The starting design is a nanobody modelled against an acylphosphatase from Alphaproteobacteria.

Target: MPHITVEARITGKVQGVAYRAWTQSRARRLALNGYVQNEPFGSVRAVFAGERNAVNQMLDELWEGPGAASVTDVQSAPVEASKTTAEAAPSPAADGFSIRYGAD

Starting nanobody: QWQLVESGGGLVQAGGSLRLSCTASGFISSVVLTGWYRQTAGNEREWVAFIFDSGKTKYADSVKGRFTISRDNAKNTVYLQMNSLKPEDTAVYYCATIRREDIGYERYWGQGTPVTVSS

This is the structural model for those sequences.
Amino acid sequence: MPHITVEARITGKVQGVAYRAWTQSRARRLALNGYVQNEPFGSVRAVFAGERNAVNQMLDELWEGPGAASVTDVQSAPVEASKTTAEAAPSPAADGFSIRYGAD
Amino acid sequence: QWQLVESGGGLVQAGGSLRLSCTASGFISSVVLTGWYRQTAGNEREWVAFIFDSGKTKYADSVKGRFTISRDNAKNTVYLQMNSLKPEDTAVYYCATIRREDIGYERYWGQGTPVTVSS
């Protein structure tokens, strides 16, 4: 199965509702690498890397989220090769999927 | 080709009930969810309720406890039961299906069914 890397942006009531922790838990069950972080003004950004079917399942699950979340849109796109070395780097020490804490 | 066809809209007194239907004519693959949006004049469409392929449901805060979304897979139909209707529920209600296209998503809309709630 091909290995792919996909960037996603999730909008709605998705901060302060355990969305990042839920995402990390699900991504780890799907054996995905990458990260999730809050963005300014309320959206969530994530990068998922792994087997195509597992990435697709994760992307579908983003629409649902944890019980307290209300997702209004999920935008996803493949990660360009020029970005994969820095932005899409897997969790550096823990192997797998991390939460990143940043303003941006 | 396939279409989403809404029905069940109309004029109703405040406190009343309506049941909207959304039927897909044909096969739709890779559906993540089906749901309802509504739109008043001069405003963007606002989300009302989703039913996911898993059967889980989610609702906008403004309709929780009054509206119920459900699905009948045999009829390829999603319903929105609207109880305790208020004048602020007046809108054109649109059915939408979200399907996965490769690694992206497409939202497909029905034609809309008008709902007017009079005081």

Every structure and outcome here comes from a prediction, not a measurement. Residues are numbered sequentially along each chain, not by an antibody scheme.

The nanobody gathers V32 and L33 (CDR1), F52 (CDR2), and I98 and Y105 (CDR3) around the target's W63, which sits on a helix. Nearby, its K56, R100 and R107 form salt bridges with the target's E64, D60 and D73, respectively. All mutations are in the nanobody, and each candidate is compared with the baseline, the best design so far.

Q: Does K56A+Y105P damage predicted binding?

A: It does, severely, and no reliable pose emerges. Alanine cannot keep the CDR2 salt bridge to target E64, and proline removes the aromatic ring lying against target L59, W63 and V74. Either loss could be responsible.

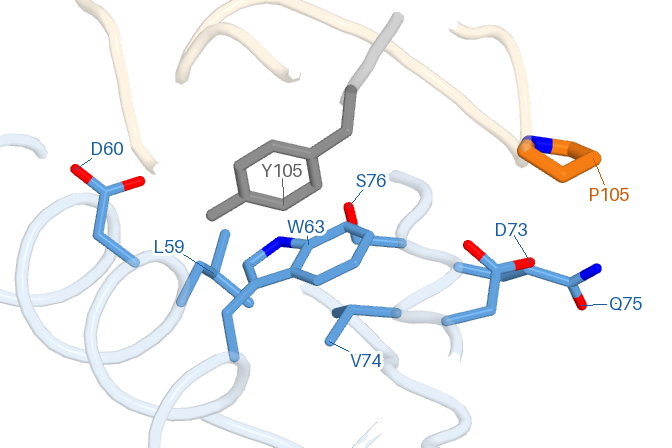
Y105P overlaid on the earlier pose, with the old side chain gray, the new one orange, and target residues including L59, W63 and V74 blue. Only one of the repeated predictions is pictured each time, with dashes for its possible hydrogen bonds; only those that persist from model to model count as bonds in the text.

Q: Would V32Y+K58H bind more weakly than the baseline, or more strongly?

A: Far more weakly, the model predicts, with no dependable placement. Tyrosine may crowd target W63, while histidine may miss lysine's hydrogen bonds to the target backbone at E64, P66 and A69.

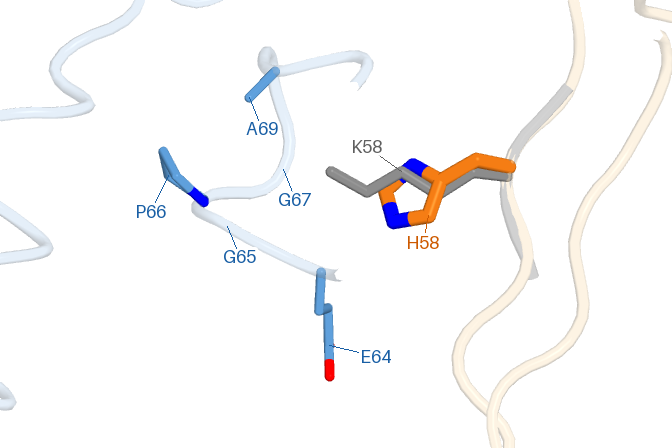
K58H on the earlier pose, beside target E64, P66 and A69.

Q: Would K58N+Y105Q bind better or worse?

A: Far worse in the prediction, with an uncertain pose. Asparagine shortens the CDR2 side chain reaching the target backbone, and glutamine removes an aromatic surface from CDR3.

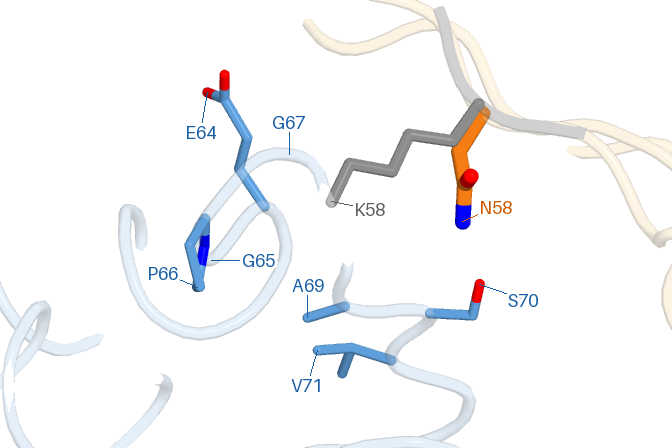
K58N on the earlier pose, near target E64, A69 and S70.

Q: Does K58F alone harm predicted binding?

A: Yes, it suffers, and the pose is unresolved. A phenyl ring cannot donate lysine's hydrogen bonds and may be too bulky beside this target loop.

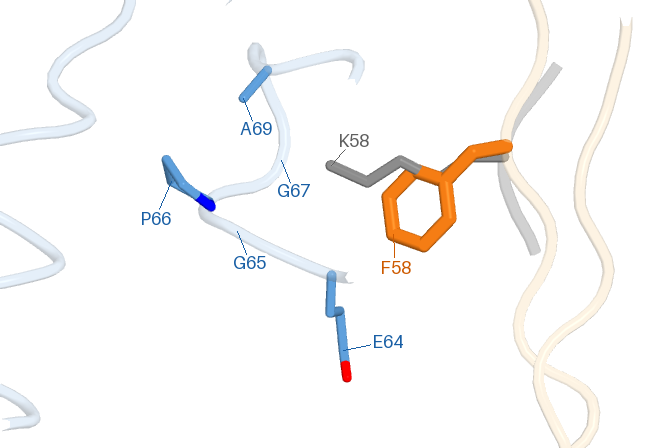
K58F beside target E64, P66 and A69.

Q: Would F52N+Y105R weaken or strengthen binding?

A: It is predicted to weaken it greatly. Both aromatic rings rested on target W63, and polar replacements probably cover it poorly, though there is no trustworthy pose to check.

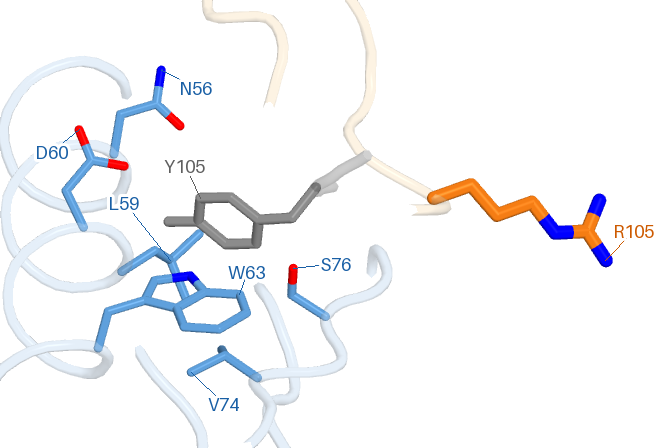
Y105R on the earlier pose, with target L59, W63 and V74.

Q: Would F52V bind better or worse than the baseline?

A: Neither; predicted binding is about the same, so F52 stays. Valine gives up packing against target W63 and only grazes E64, while the nanobody's V32 gains contact with target D60. This ring seems dispensable.

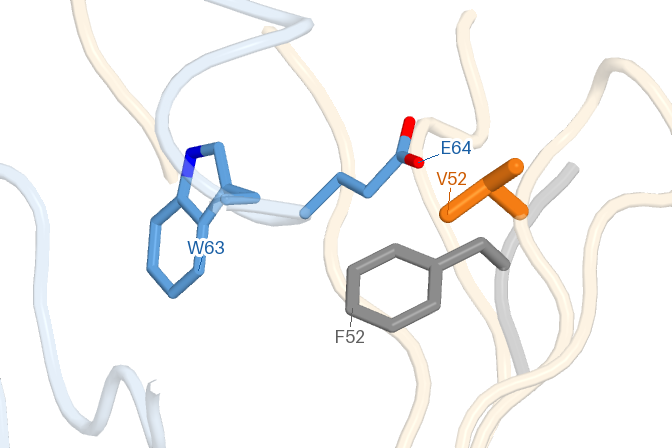
F52V beside target W63 and E64.

Q: Does D53R damage binding?

A: No, predicted binding improves greatly, and this becomes the baseline. The CDR2 aspartate had no steady partner, whereas arginine lies against target D60 and forms a salt bridge. Positive charge plausibly suits this acidic helix in this design, although the nanobody's D102 loses its bridge to target R52.

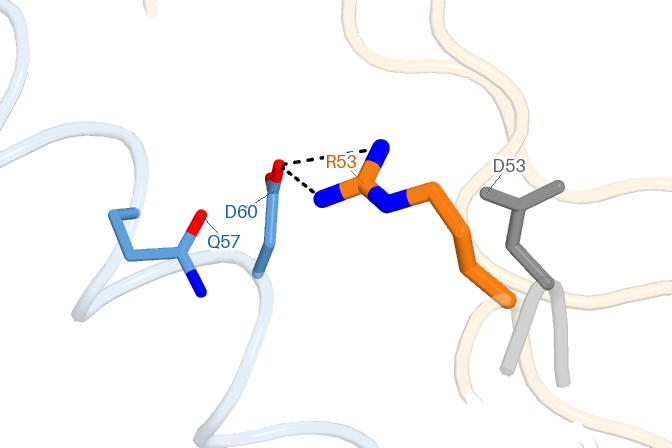
D53R with target Q57 and D60.

Q: Would S54R+R100E bind more weakly or more strongly?

A: Much more weakly, by prediction, with no settled pose. In CDR2, bulky arginine replaces a serine hydrogen-bonded to target E64. In CDR3, glutamate probably repels target D60, formerly a salt-bridge partner.

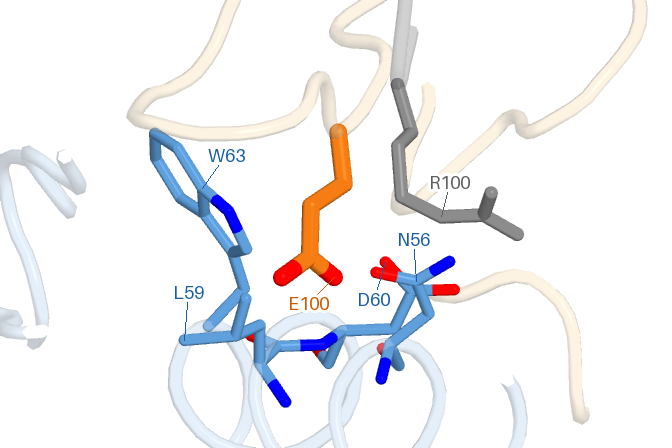
R100E on the earlier pose, near target N56 and D60.

Q: Would K58N+Y105S bind better or worse?

A: Worse, as modelled. Asparagine loses lysine's backbone hydrogen bonds, and serine only brushes target W63 and V74, where tyrosine sat snugly. The nanobody's R107 also loses its hydrogen bond to target T72.

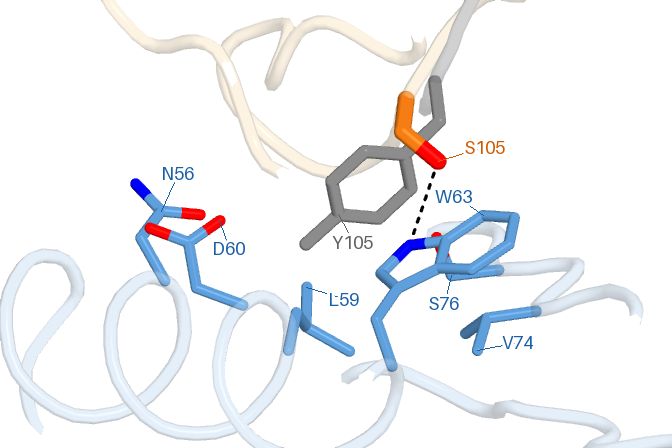
Y105S with target L59, W63 and V74.

Q: Does R100L+R107F hurt predicted binding?

A: It does, badly, leaving the pose uncertain. These CDR3 arginines paired with target D60 and D73, and hydrophobic replacements cannot supply either salt bridge.

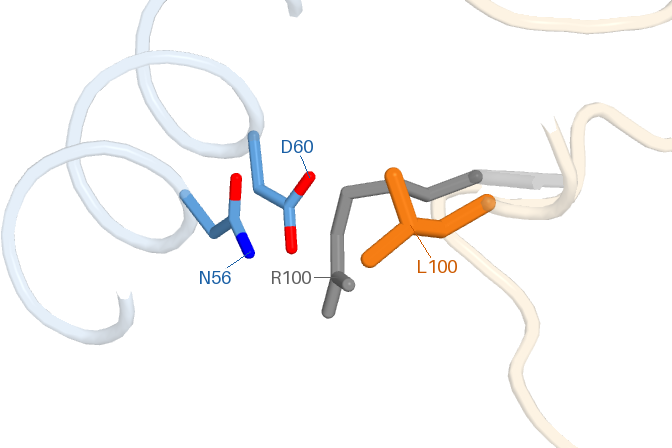
R100L on the earlier pose, beside target N56 and D60.

Q: Would D102G+I103V make binding weaker or stronger?

A: Stronger, the model suggests, and both CDR3 mutations join the baseline. I103 had only been skimming target V6 and S76; valine nestles against V6, A77 and P78 and makes a backbone hydrogen bond to S76. Position 102 still just grazes target N56. Glycine may help the loop settle, but the two effects cannot be separated.

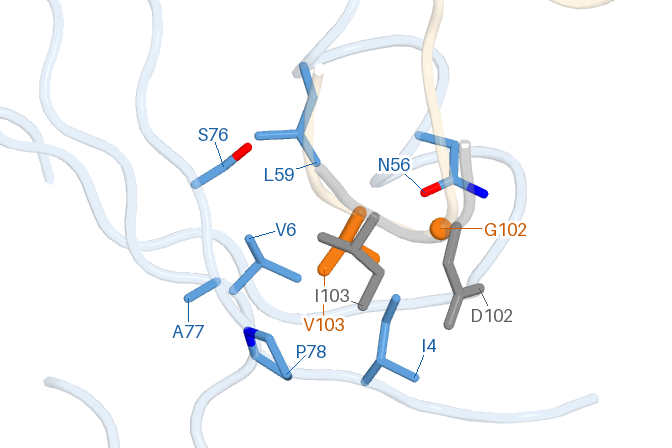
D102G+I103V near target V6, N56, S76 and P78.

Q: Would K58N+Y105F bind better or worse?

A: Better in the prediction, so both are carried forward. Phenylalanine keeps the packing against target L59, W63 and V74 without tyrosine's hydrogen bonds, and the nanobody's V103 now reaches L59 too. In CDR2, N58 makes only glancing contact and K56 loses its salt bridge. K58N fared poorly alongside glutamine or serine at 105, which suggests the ring matters, though those baselines differed.

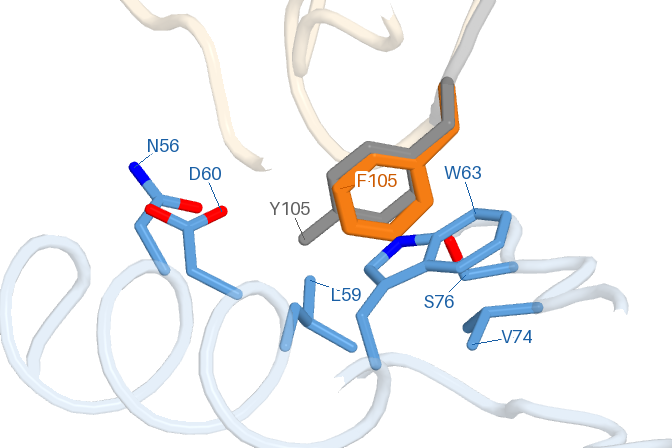
Y105F among target L59, W63 and V74.

Q: Does K56R+F105S damage predicted binding?

A: Yes, it suffers. Arginine adds a salt bridge to target E64 and hydrogen bonds to the backbone of E64 and G65, but serine hardly reaches target W63 and V74. The new polar contacts apparently cannot make up for the ring.

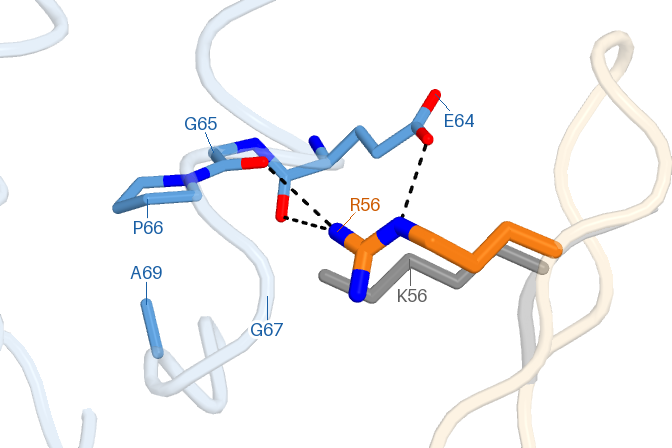
K56R beside target E64 and G65.

Q: Would R100K bind more weakly or more strongly?

A: More weakly, the model predicts. Lysine keeps the bridge to target D60 and adds hydrogen bonds to N56 and contact with L59, but loses arginine's packing against N56 and D60. The nanobody's V32 and V103 lose some packing too. Arginine's broad, flat tip may matter alongside its charge.

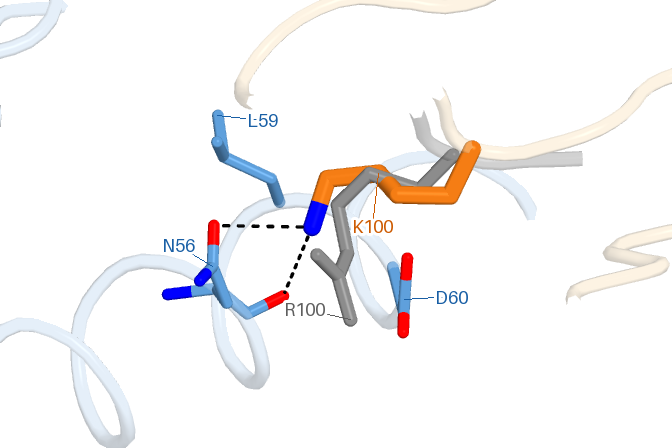
R100K with target N56, L59 and D60.

Q: Would R53K+S54N bind better or worse?

A: Worse, as computed. R53 only grazes target D60 in this baseline, and lysine finds no steady partner, while asparagine preserves serine's hydrogen bond to target E64. These small changes do not explain the drop.

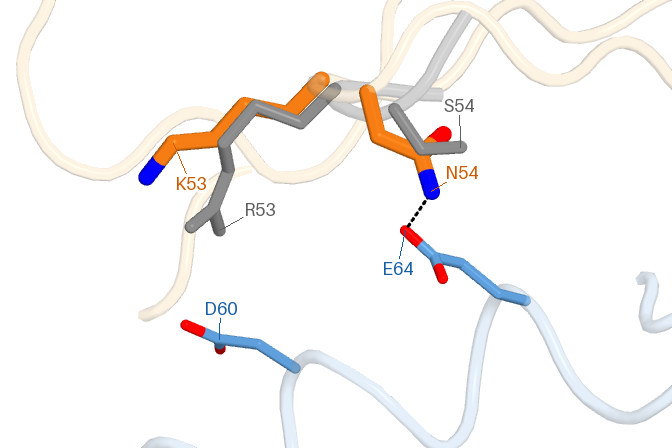
R53K+S54N near target D60 and E64.

Q: Does V103H harm predicted binding?

A: It does. Histidine keeps the backbone hydrogen bond to target S76 and the packing against V6 and P78, and it adds contact with target R52 and a hydrogen bond to N56. But it gives up valine's contacts with target L59 and A77. A compact hydrophobic side chain seems to fit this mostly nonpolar patch better than a polar ring.

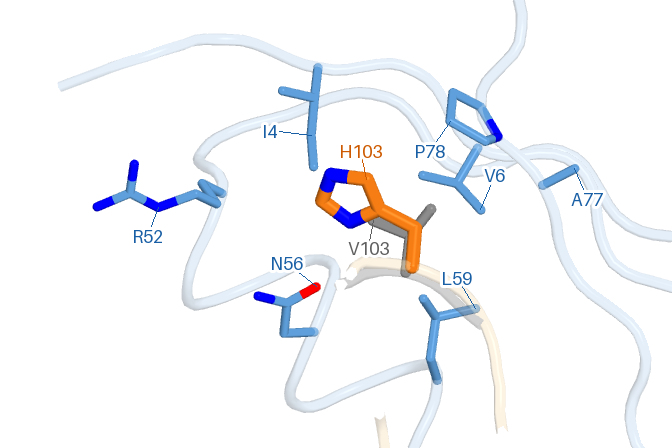
V103H among target V6, R52, N56, L59 and P78.

Q: Would R53D bind more weakly than the baseline, or more strongly?

A: Probably neither; predicted binding is roughly equal, and the baseline keeps R53. Only a faint contact with target D60 disappears. Arginine's earlier advantage therefore seems to depend on the surrounding sequence.

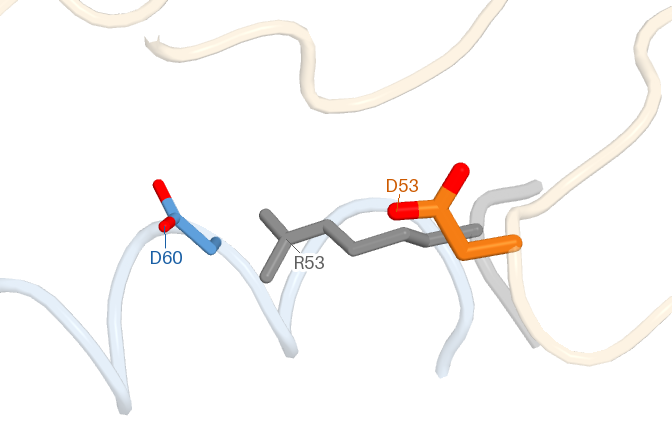
R53D beside target D60.

The best design overall carries D53R+K58N+D102G+I103V+Y105F. It is predicted to bind far better than the starting nanobody, and its interface is modelled with confidence.

Final nanobody: QWQLVESGGGLVQAGGSLRLSCTASGFISSVVLTGWYRQTAGNEREWVAFIFRSGKTNYADSVKGRFTISRDNAKNTVYLQMNSLKPEDTAVYYCATIRREGVGFERYWGQGTPVTVSS

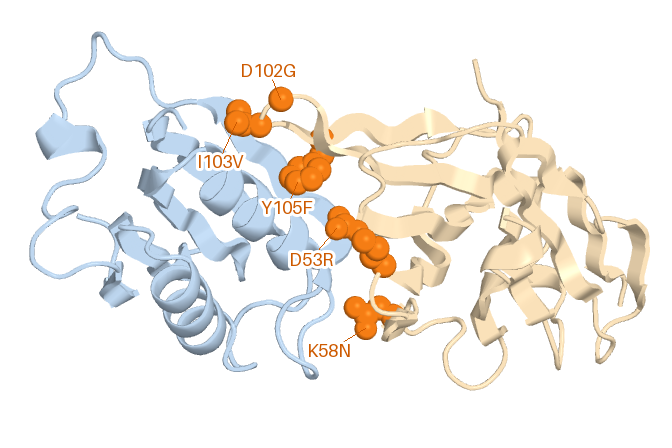
The final complex, with the target pale blue, the nanobody pale orange, and the side chains that differ from the start as orange spheres.

So what does this target want from a binder? The predictions favor a hydrophobic center around target W63, covered by the nanobody's V32, L33, F52, I98 and an aromatic ring at 105 that also reaches target L59 and V74. Phenylalanine serves at 105 without tyrosine's hydroxyl, while position 52 can make do with valine. At 103, a small nonpolar side chain appears to suit the patch formed by target V6, L59, A77 and P78.

Around that center, the predictions favor positive or polar partners for the target's acidic residues. Arginine at 100 pairs with target D60 and does better there than lysine, R107 bridges to target D73, and S54 hydrogen-bonds to target E64. Arginine at 53 helps greatly in the starting sequence but matters little in the final one.

The changes to avoid are losing the aromatic ring at 105 or replacing R100, since every candidate that does either is predicted to bind worse. Bulky rings at 58 and histidine at 103 also fare poorly. Extra hydrogen bonds do not seem to pay on this surface when they come at the cost of close packing.